The target is the PRiA4b ORF-3-like protein from Succinivibrio, and the chain used here may be only one domain of it. The binder is a 64-residue helical minibinder. Every structure and every binding effect described below comes from computation; nothing was measured.

Target sequence: MQYLLKVSIEDTPLWRLVAIDGKADICHVAKLIALAFDYKKSQYCFIINNQKFSAGIDGETTSLEELKSFDSLALETGSVFNFVNETIGSLRHRVEVMKAEEKLYCLIPSCLVGAGMLPPEDNLTAASISAYYDMEDCPSLNLKDVTNRLREYGSVRKDLEATMSKISAIPFNVKG

The site was mostly hydrophobic with a charged rim. Strands supplied L4, K6, W15, L17, M98, K99, C111, L112 and V113. A loop added K103, L104, Y105, C106 and L107, and a helix contributed L143 and K144.

Starting binder sequence: MTKEEMIEAGLEYAREALRKGHLKAIVDQKHFFDLIYKMVKQNGGDLSDFIDVQMEVAKRLEEE

Modelled complex:
């Protein structure tokens, strides 16, 4: 499936409409969402039907569970869930599946439209983000730059099979 | 404007750009997304309406 996701930072005017491929693993999709906002390195999770799904650190993981496809979550058009940036001040995002189809008529990955930019600070809160959005000098969102970041990272993990084999083969991780 | 009228307006813009030598990639450009989004908003539409209009314009251009 291919997905259009509306990702909104809760209690702020910031959001992105992103197109992703459901063949991408959960950890890879979490990184794409993070890149859409240009987050610094962070730990992510999804919360779906009150169940937490850890989603790696900045696109990296040692968990085979986090390398399952985004399709395995069985999300549909109209599904609503959360994406959480688990840094200091934890930012919760509302994610709505605006469309889930076998084929979208757009290049993937993309950010089609959105609003607002993160402040340059390291300590992000809903309040500081909203205050920055209201500043006269707040720069306009550049959707081309967002899409370029997504496309440089790629629609899917290039080395998925090799990564899974590496994780499965490490004996001390199996014993820890 | 109706949703179909907005689709036709988006198609007319894209076809004119193609006639002037602009590439098919115009429907994947920021300016085109902004144009469609502004038109939908001006006609009382929401993000779902933008998605419907944008995807239908892109679909019809691909099938031409």
């Amino acid at each position: 499936m291919q997905y259009l996701l509306k990702v909104s930072i809760e209690d702020t005017p910031l959001w992105r409409l992103v197109a992703i491929d459901g063949k991408a693993d959960i950890c890879h999709v979490a990184k794409l969402i993070a890149l859409a906002f240009d987050y610094k390195k962070s730990q992510y999770c999804f919360i779906i039907n009150n169940q937490k799904f850890s989603a790696g650190i900045d696109g990296e993981t040692t968990s085979l569970e986090e390398l399952k496809s985004f399709d395995s979550l069985a999300l549909e058009t109209g599904s609503v869930f959360n994406f959480v940036n688990e840094t200091i001040g934890s930012l919760r995002h509302r994610v709505e599946v605006m469309k889930a189809e076998e084929k979208l008529y757009c290049l993937i990955p993309s950010c089609l439209v959105g609003a607002g930019m993160l402040p340059p600070e390291d300590n992000l809160t809903a309040a500081s983000i909203s205050a920055y959005y209201d500043m006269e000098d707040c720069p306009s969102l550049n959707l081309k730059d967002v899409t370029n970041r997504l496309r440089e990272y790629g629609s899917v993990r290039k080395d998925l099979e090799a990564t899974m084999s590496k994780i499965s083969a490490i004996p001390f991780n199996v014993k820890g | 404007m109706t949703k179909e009228e907005m689709i036709e307006a988006g198609l007319e813009y894209a076809r004119e750009a193609l006639r002037k030598g602009h590439l098919k990639a115009i429907v994947d450009q920021k300016h085109f997304f902004d144009l469609i989004y502004k038109m939908v908003k001006q006609n009382g539409g929401d993000l779902s309406d933008f998605i419907d209009v944008q995807m239908e314009v892109a679909k019809r251009l691909e099938e031409e």

Helix 4 of the binder did most of the work. Its L47, F50 and I51 covered the strands, while M55, A58, K59 and E62 ran along the loop around Y105, with E62 also forming a salt bridge to target K103. From helix 3, F33 touched L112, Y37 touched W15 and V113, and K30 lay against L143. On helix 2, D28 touched L107 and paired with target R151.

Each step below tried one or two mutations on the best design so far, called the parent.

**Step 1: A58V**

The mutation A58V, on helix 4, ranked lower than the parent, which stayed in place. A58 had rested against target Y105, and V58 still did. M55 picked up a contact with L4, while D28 lost its contact with L107. Valine's extra bulk may have fitted poorly beside Y105, though the contacts alone don't settle it.

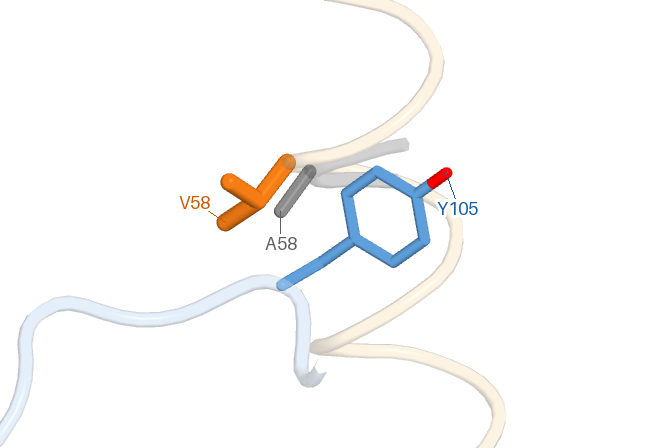
Close-up of A58V beside target Y105, with the old side chain in gray, the new one in orange and the target in blue. Only one of the repeated predictions is pictured each time, with dashes for its possible hydrogen bonds; the text goes by what most predictions agree on, which may be fewer bonds.

**Step 2: Q54I and M55E**

Q54I and M55E, neighbors on helix 4, were together less likely to bind, by the model, and were not kept. Q54 had no steady target contact, and neither did I54. M55 had covered Y105 and C106; E55 kept only Y105, gained a salt bridge to target K99 and sat near the like charge of E101. E62 also lost its salt bridge to K103. A likely reason is that a charged side chain suited this largely nonpolar spot less well than methionine, but the pair was not separated.

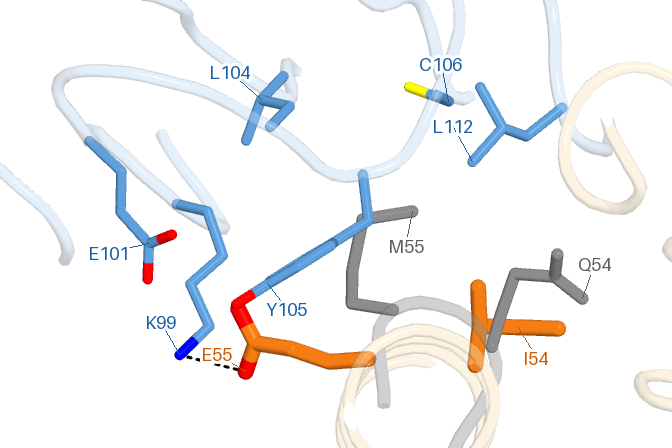
Close-up of Q54I and M55E near target K99, E101, L104, Y105, C106 and L112.

**Step 3: M55V and E62S**

M55V and E62S, both on helix 4, came out far behind in the prediction, so the parent was unchanged. M55 had covered Y105 and C106, and E62 had touched Y105 while pairing with K103. The model could not place the double mutant with confidence, so its new contacts can't be read. Valine is shorter than methionine and serine carries no charge, so both losses may have mattered; their shares are unknown.

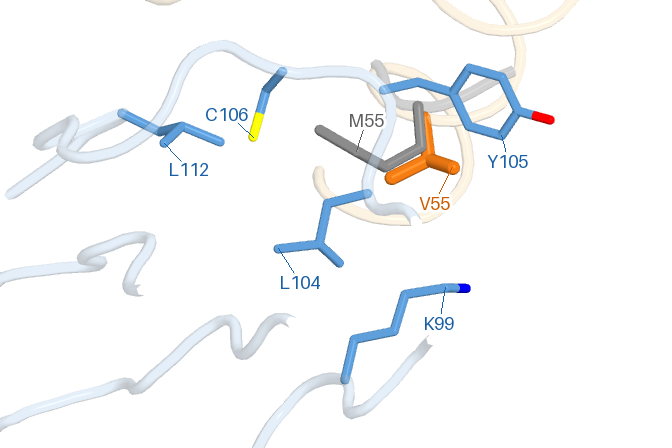
Close-up of M55V near target K99, L104, Y105, C106 and L112.

**Step 4: L47Y and A58V**

L47Y joined A58V, and the pair was predicted to be strongly deleterious; neither was carried forward. L47 had sat among K6, W15, L17 and M98 of the target, and the model found no reliable placement once it became tyrosine. A58V alone had cost less against this same parent, which suggests that L47Y added harm, perhaps because a larger, partly polar ring suited leucine's place poorly.

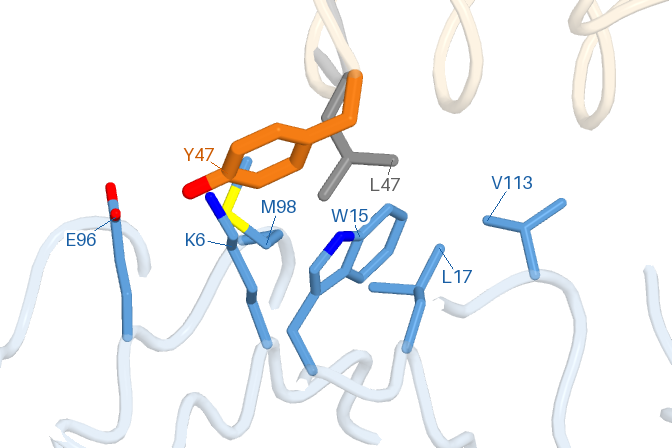
Close-up of L47Y laid onto the earlier design's pose, near target K6, W15, L17, E96, M98 and V113.

**Step 5: V27I**

V27I, on helix 2, ranked higher than the parent and became the new parent. Neither V27 nor I27 had a steady target contact. The change appeared next door, where D28 gave up its salt bridge to R151 and its side chain hydrogen-bonded to the backbone of L107. The slightly larger isoleucine may have helped settle D28 there, but that is only an inference.

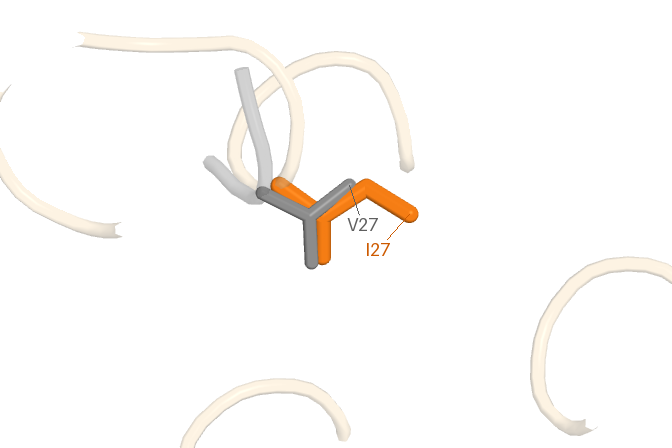
Close-up of V27I, with no target residue close enough to be drawn.

**Step 6: F33N and M55D**

F33N on helix 3 and M55D on helix 4 were together much less likely to bind, by the model, and the V27I design remained the parent. F33 had lain on L112; N33 instead hydrogen-bonded to that residue's backbone. M55 had covered L104, Y105 and C106, all of which D55 lost while forming a salt bridge to K99. D28 also lost its hydrogen bond to L107. Two nonpolar side chains had become polar at a largely nonpolar surface, a plausible cause, though this test could not divide the blame.

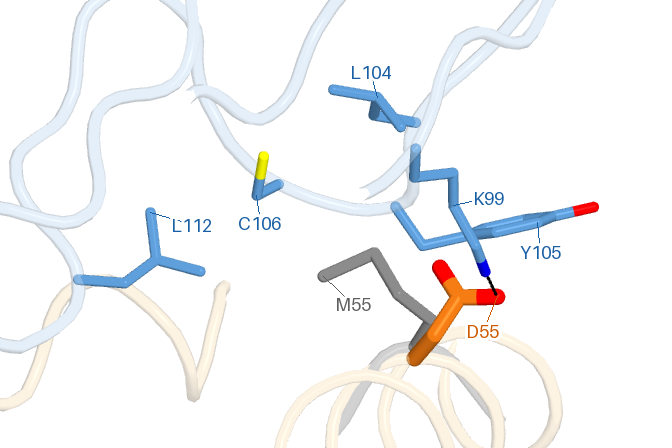
Close-up of M55D near target K99, L104, Y105, C106 and L112.

**Step 7: M55D**

M55D alone came out far behind the parent in the prediction and was dropped. D55 again paired with K99, and this time it kept Y105 but lost L104 and C106. Elsewhere, D28 lost its hydrogen bond to L107 and K30 its contact with L143. The single mutation was therefore enough for a large predicted loss. The new salt bridge probably did not repay the nonpolar contact that methionine had provided.

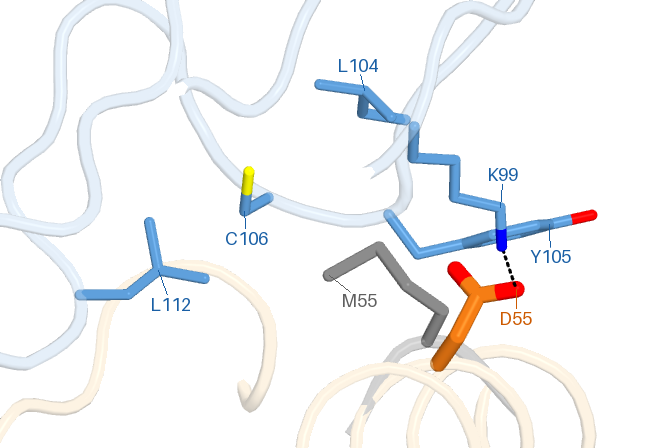
Close-up of M55D as a single mutation, near target K99, L104, Y105, C106 and L112.

**Step 8: M6F**

M6F, on helix 1, was predicted to be strongly deleterious, leaving the parent as it was. Neither M6 nor F6 had a steady target contact. I27 gained contacts with C106 and L107, while D28 exchanged its hydrogen bond to L107 for the salt bridge to R151. These shifts don't explain so large a drop. The bulkier ring may have disturbed the binder itself.

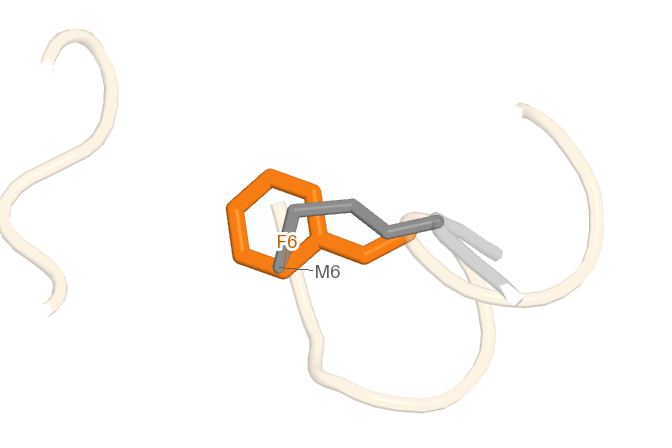
Close-up of M6F, with no target residue close enough to be drawn.

**Step 9: A58V**

A58V was tried again, now beside I27, and ranked far lower than the parent; alanine stayed. V58 kept the contact with Y105, and Q54 even gained a hydrogen bond to the backbone of Y105. Nothing in the contacts accounts for the loss. Excess bulk remained a possible reason, as it had been in the original background.

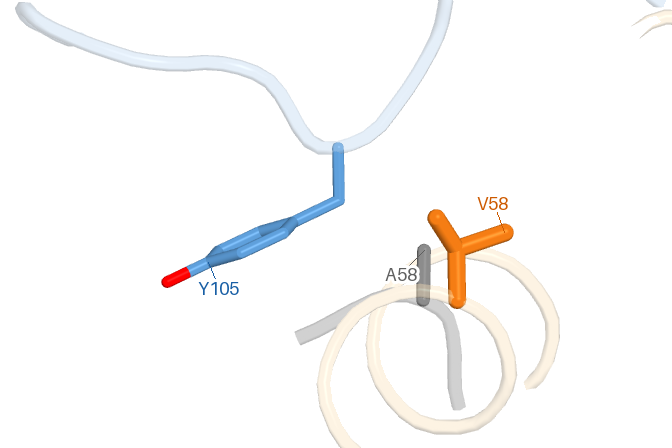
Close-up of A58V in the V27I background, beside target Y105.

**Step 10: F33Y and L47N**

With F33Y and L47N together, the design was much less likely to bind, by the model, and the parent held. Y33 kept the contact with L112. N47 was left with only marginal contact to K6, W15 and M98 and none to L17, where L47 had been well buried. D28 also lost its hydrogen bond to L107. Polar asparagine was probably a poor substitute for leucine among these residues, but F33Y was not tested alone.

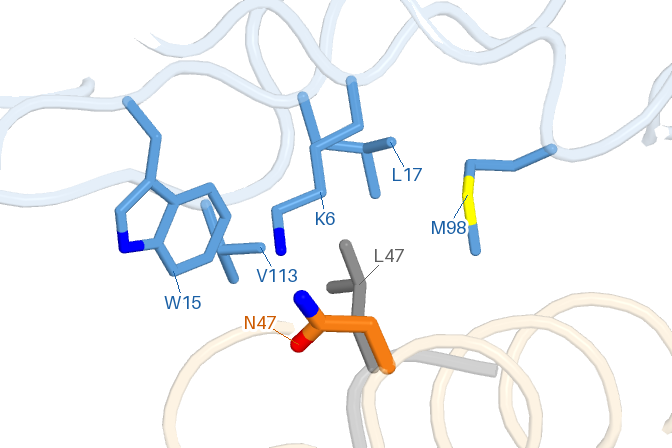
Close-up of L47N near target K6, W15, L17, M98 and V113.

**Step 11: H22E and Q54R**

H22E, in a loop, and Q54R, on helix 4, came out far behind the parent as a pair, and neither was kept. Residue 22 had no steady target contact before or after. R54 gained a hydrogen bond to the backbone of Y105, yet neighboring M55 lost both Y105 and C106. D28 also exchanged its bond to L107 for the salt bridge to R151. The long, charged arginine may have displaced M55, though H22E could have contributed.

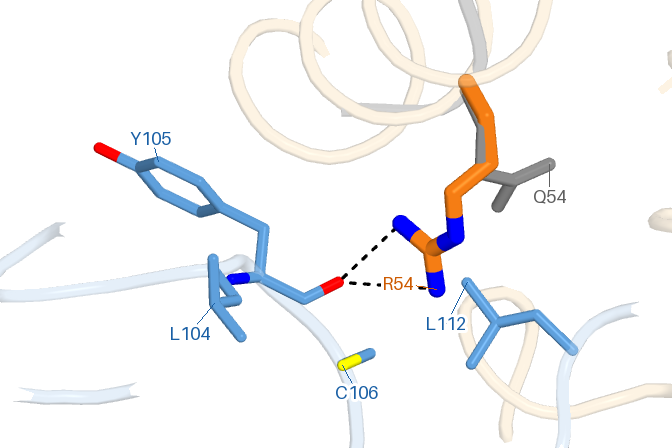
Close-up of Q54R near target L104, Y105, C106 and L112.

**Step 12: L47Y and I51F**

L47Y and I51F, one turn apart on helix 4, were jointly predicted to be strongly deleterious, so the parent stayed. L47 had covered K6, W15, L17 and M98, and I51 had covered L4, L17, M98 and K99. With both changed, the model gave no trustworthy placement. Two larger aromatic rings may have been too much for this surface, but the test can't say which mattered more.

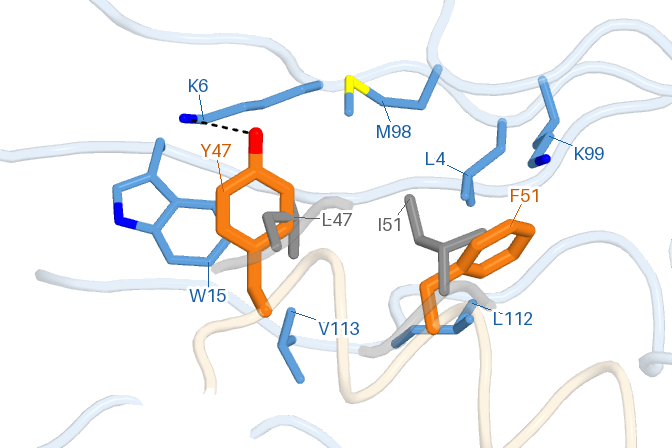
Close-up of L47Y and I51F near target L4, K6, W15, M98, K99, L112 and V113.

**Step 13: F33N and D52P**

F33N and D52P ranked lower than the parent together and were set aside. N33 still touched L112. D52, which had only grazed K99, became a proline with no steady target contact, and D28 lost both its hydrogen bond and its contact with L107. Proline tends to disrupt helices, and residue 52 lies within helix 4, so that may be part of the cause; F33N can't be excluded.

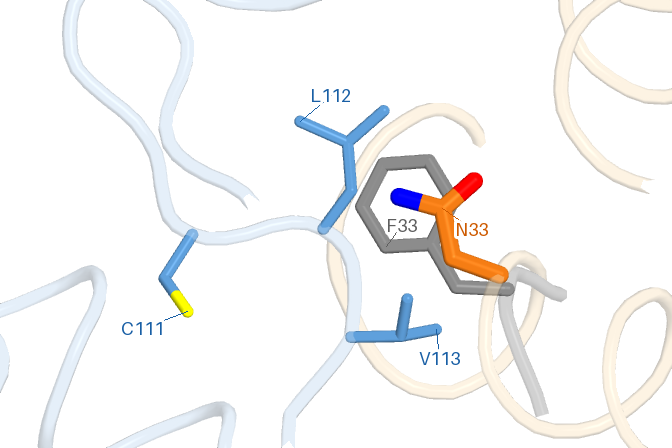
Close-up of F33N near target C111, L112 and V113.

**Step 14: D28A and L47G**

D28A and L47G made the design much less likely to bind, by the model, and the parent was retained. D28 had held L107 through contact and a hydrogen bond to its backbone, while L47 had filled the space among K6, W15, L17 and M98. The double mutant had no dependable predicted placement. Both mutations removed side chains that made contacts, which is a reasonable explanation but not a division of the loss.

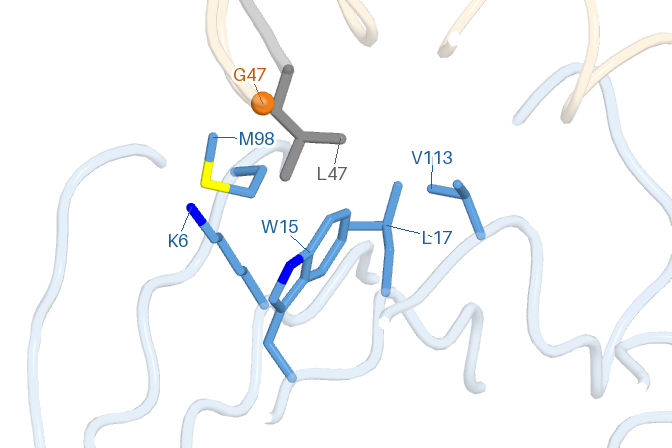
Close-up of L47G near target K6, W15, L17, M98 and V113.

**Step 15: I51T**

I51T, on helix 4, was predicted to be deleterious, and isoleucine remained. T51 still touched L4, L17 and K99 but lost M98. Nearby, D52 formed a salt bridge to K99 and M55 also reached that lysine. Those gains did not offset the change in the prediction, probably because threonine is smaller and more polar than isoleucine.

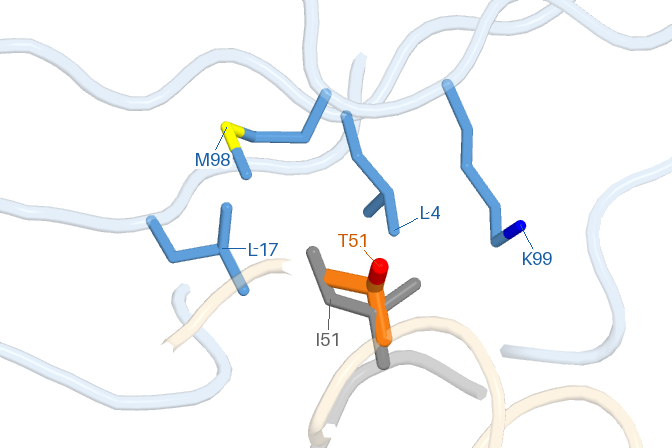
Close-up of I51T near target L4, L17, M98 and K99.

**Step 16: I51V and A58R**

I51V and A58R together ranked far lower than the parent, and neither was carried on. V51 kept L4 and K99 but lost L17 and M98, as might be expected from a shorter side chain. R58 still lay against Y105, so its contact gave no clue. How much each mutation cost is unknown.

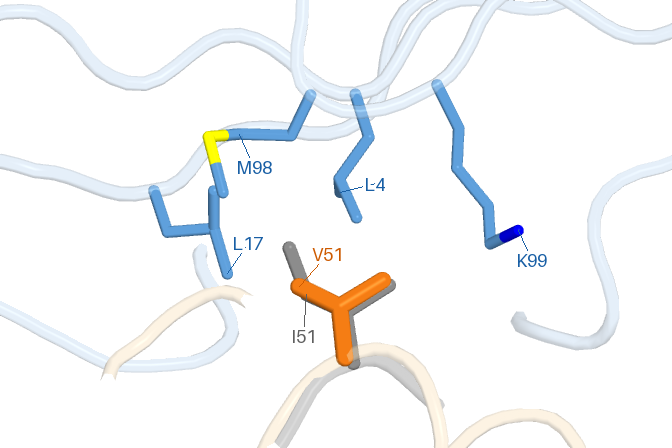
Close-up of I51V near target L4, L17, M98 and K99.

**Step 17: Q29S and K30Q**

Q29S, in the loop before helix 3, and K30Q, at the helix's start, together came out ahead in the prediction and became part of the parent. Residue 29 had no steady target contact in either form, and Q30 kept K30's contact with L143. Contacts barely explain the gain. One possibility is that neutral glutamine avoided placing a positive charge near target K144, but the two mutations were never separated.

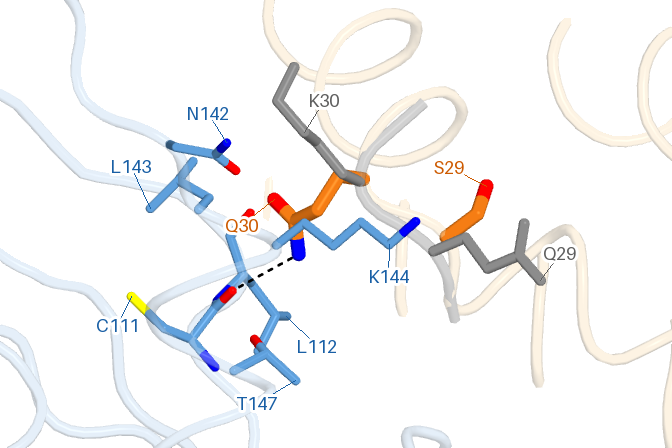
Close-up of Q29S and K30Q near target C111, L112, N142, L143, K144 and T147.

**Step 18: L47F and D52L**

L47F and D52L, both on helix 4, were jointly much less likely to bind, by the model, and the parent was left intact. L47 had contacted K6, W15, L17 and M98, and D52 had paired with K99. The model reached no confident placement for the double mutant. Phenylalanine's larger ring and the loss of D52's charge are both possible reasons.

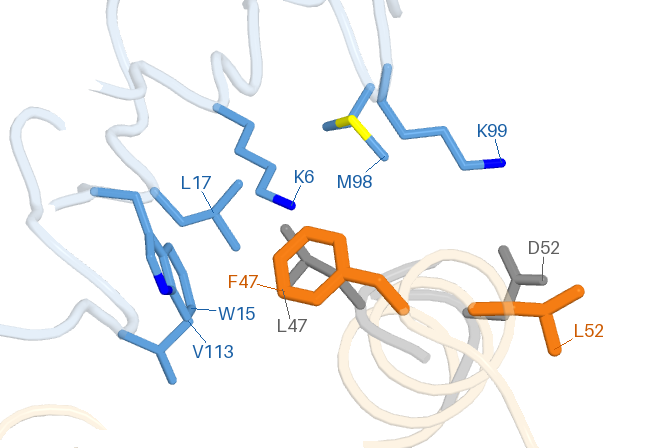
Close-up of L47F and D52L near target K6, W15, L17, M98, K99 and V113.

**What this target wants from a binder**

The best design overall carried V27I, Q29S and K30Q, and it ranked higher than the starting binder.

Final binder sequence: MTKEEMIEAGLEYAREALRKGHLKAIIDSQHFFDLIYKMVKQNGGDLSDFIDVQMEVAKRLEEE

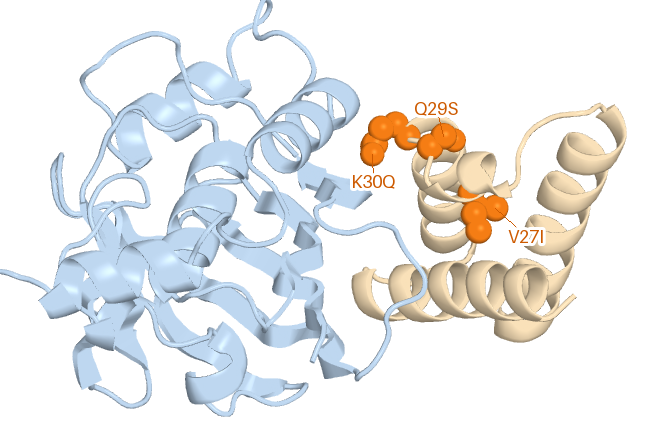
The whole final complex, with the target in pale blue, the binder in pale orange and the side chains that differ from the start as orange spheres.

The predictions favored a nonpolar ridge along helix 4. L47 belonged among K6, W15, L17 and M98: tyrosine, asparagine, glycine and phenylalanine all accompanied large losses, though always with a second mutation. Isoleucine was the best choice tried at 51, where threonine alone ranked lower. F50 and Y37 also served the nonpolar surface but were never varied.

Around Y105, the predictions favored methionine at 55 and small alanine at 58. Aspartate at 55 failed alone despite pairing with K99, so a new salt bridge should not be bought with that nonpolar contact. Valine at 58 ranked lower in both backgrounds.

At the edges, an acid at 28 could reach L107's backbone, and E62 could pair with K103, but their own value was not isolated. F33 suited L112, although its replacements were tested only in pairs. Neutral glutamine at 30 was favored only together with S29. Finally, M6F was a warning that a residue without target contact can still matter to the prediction.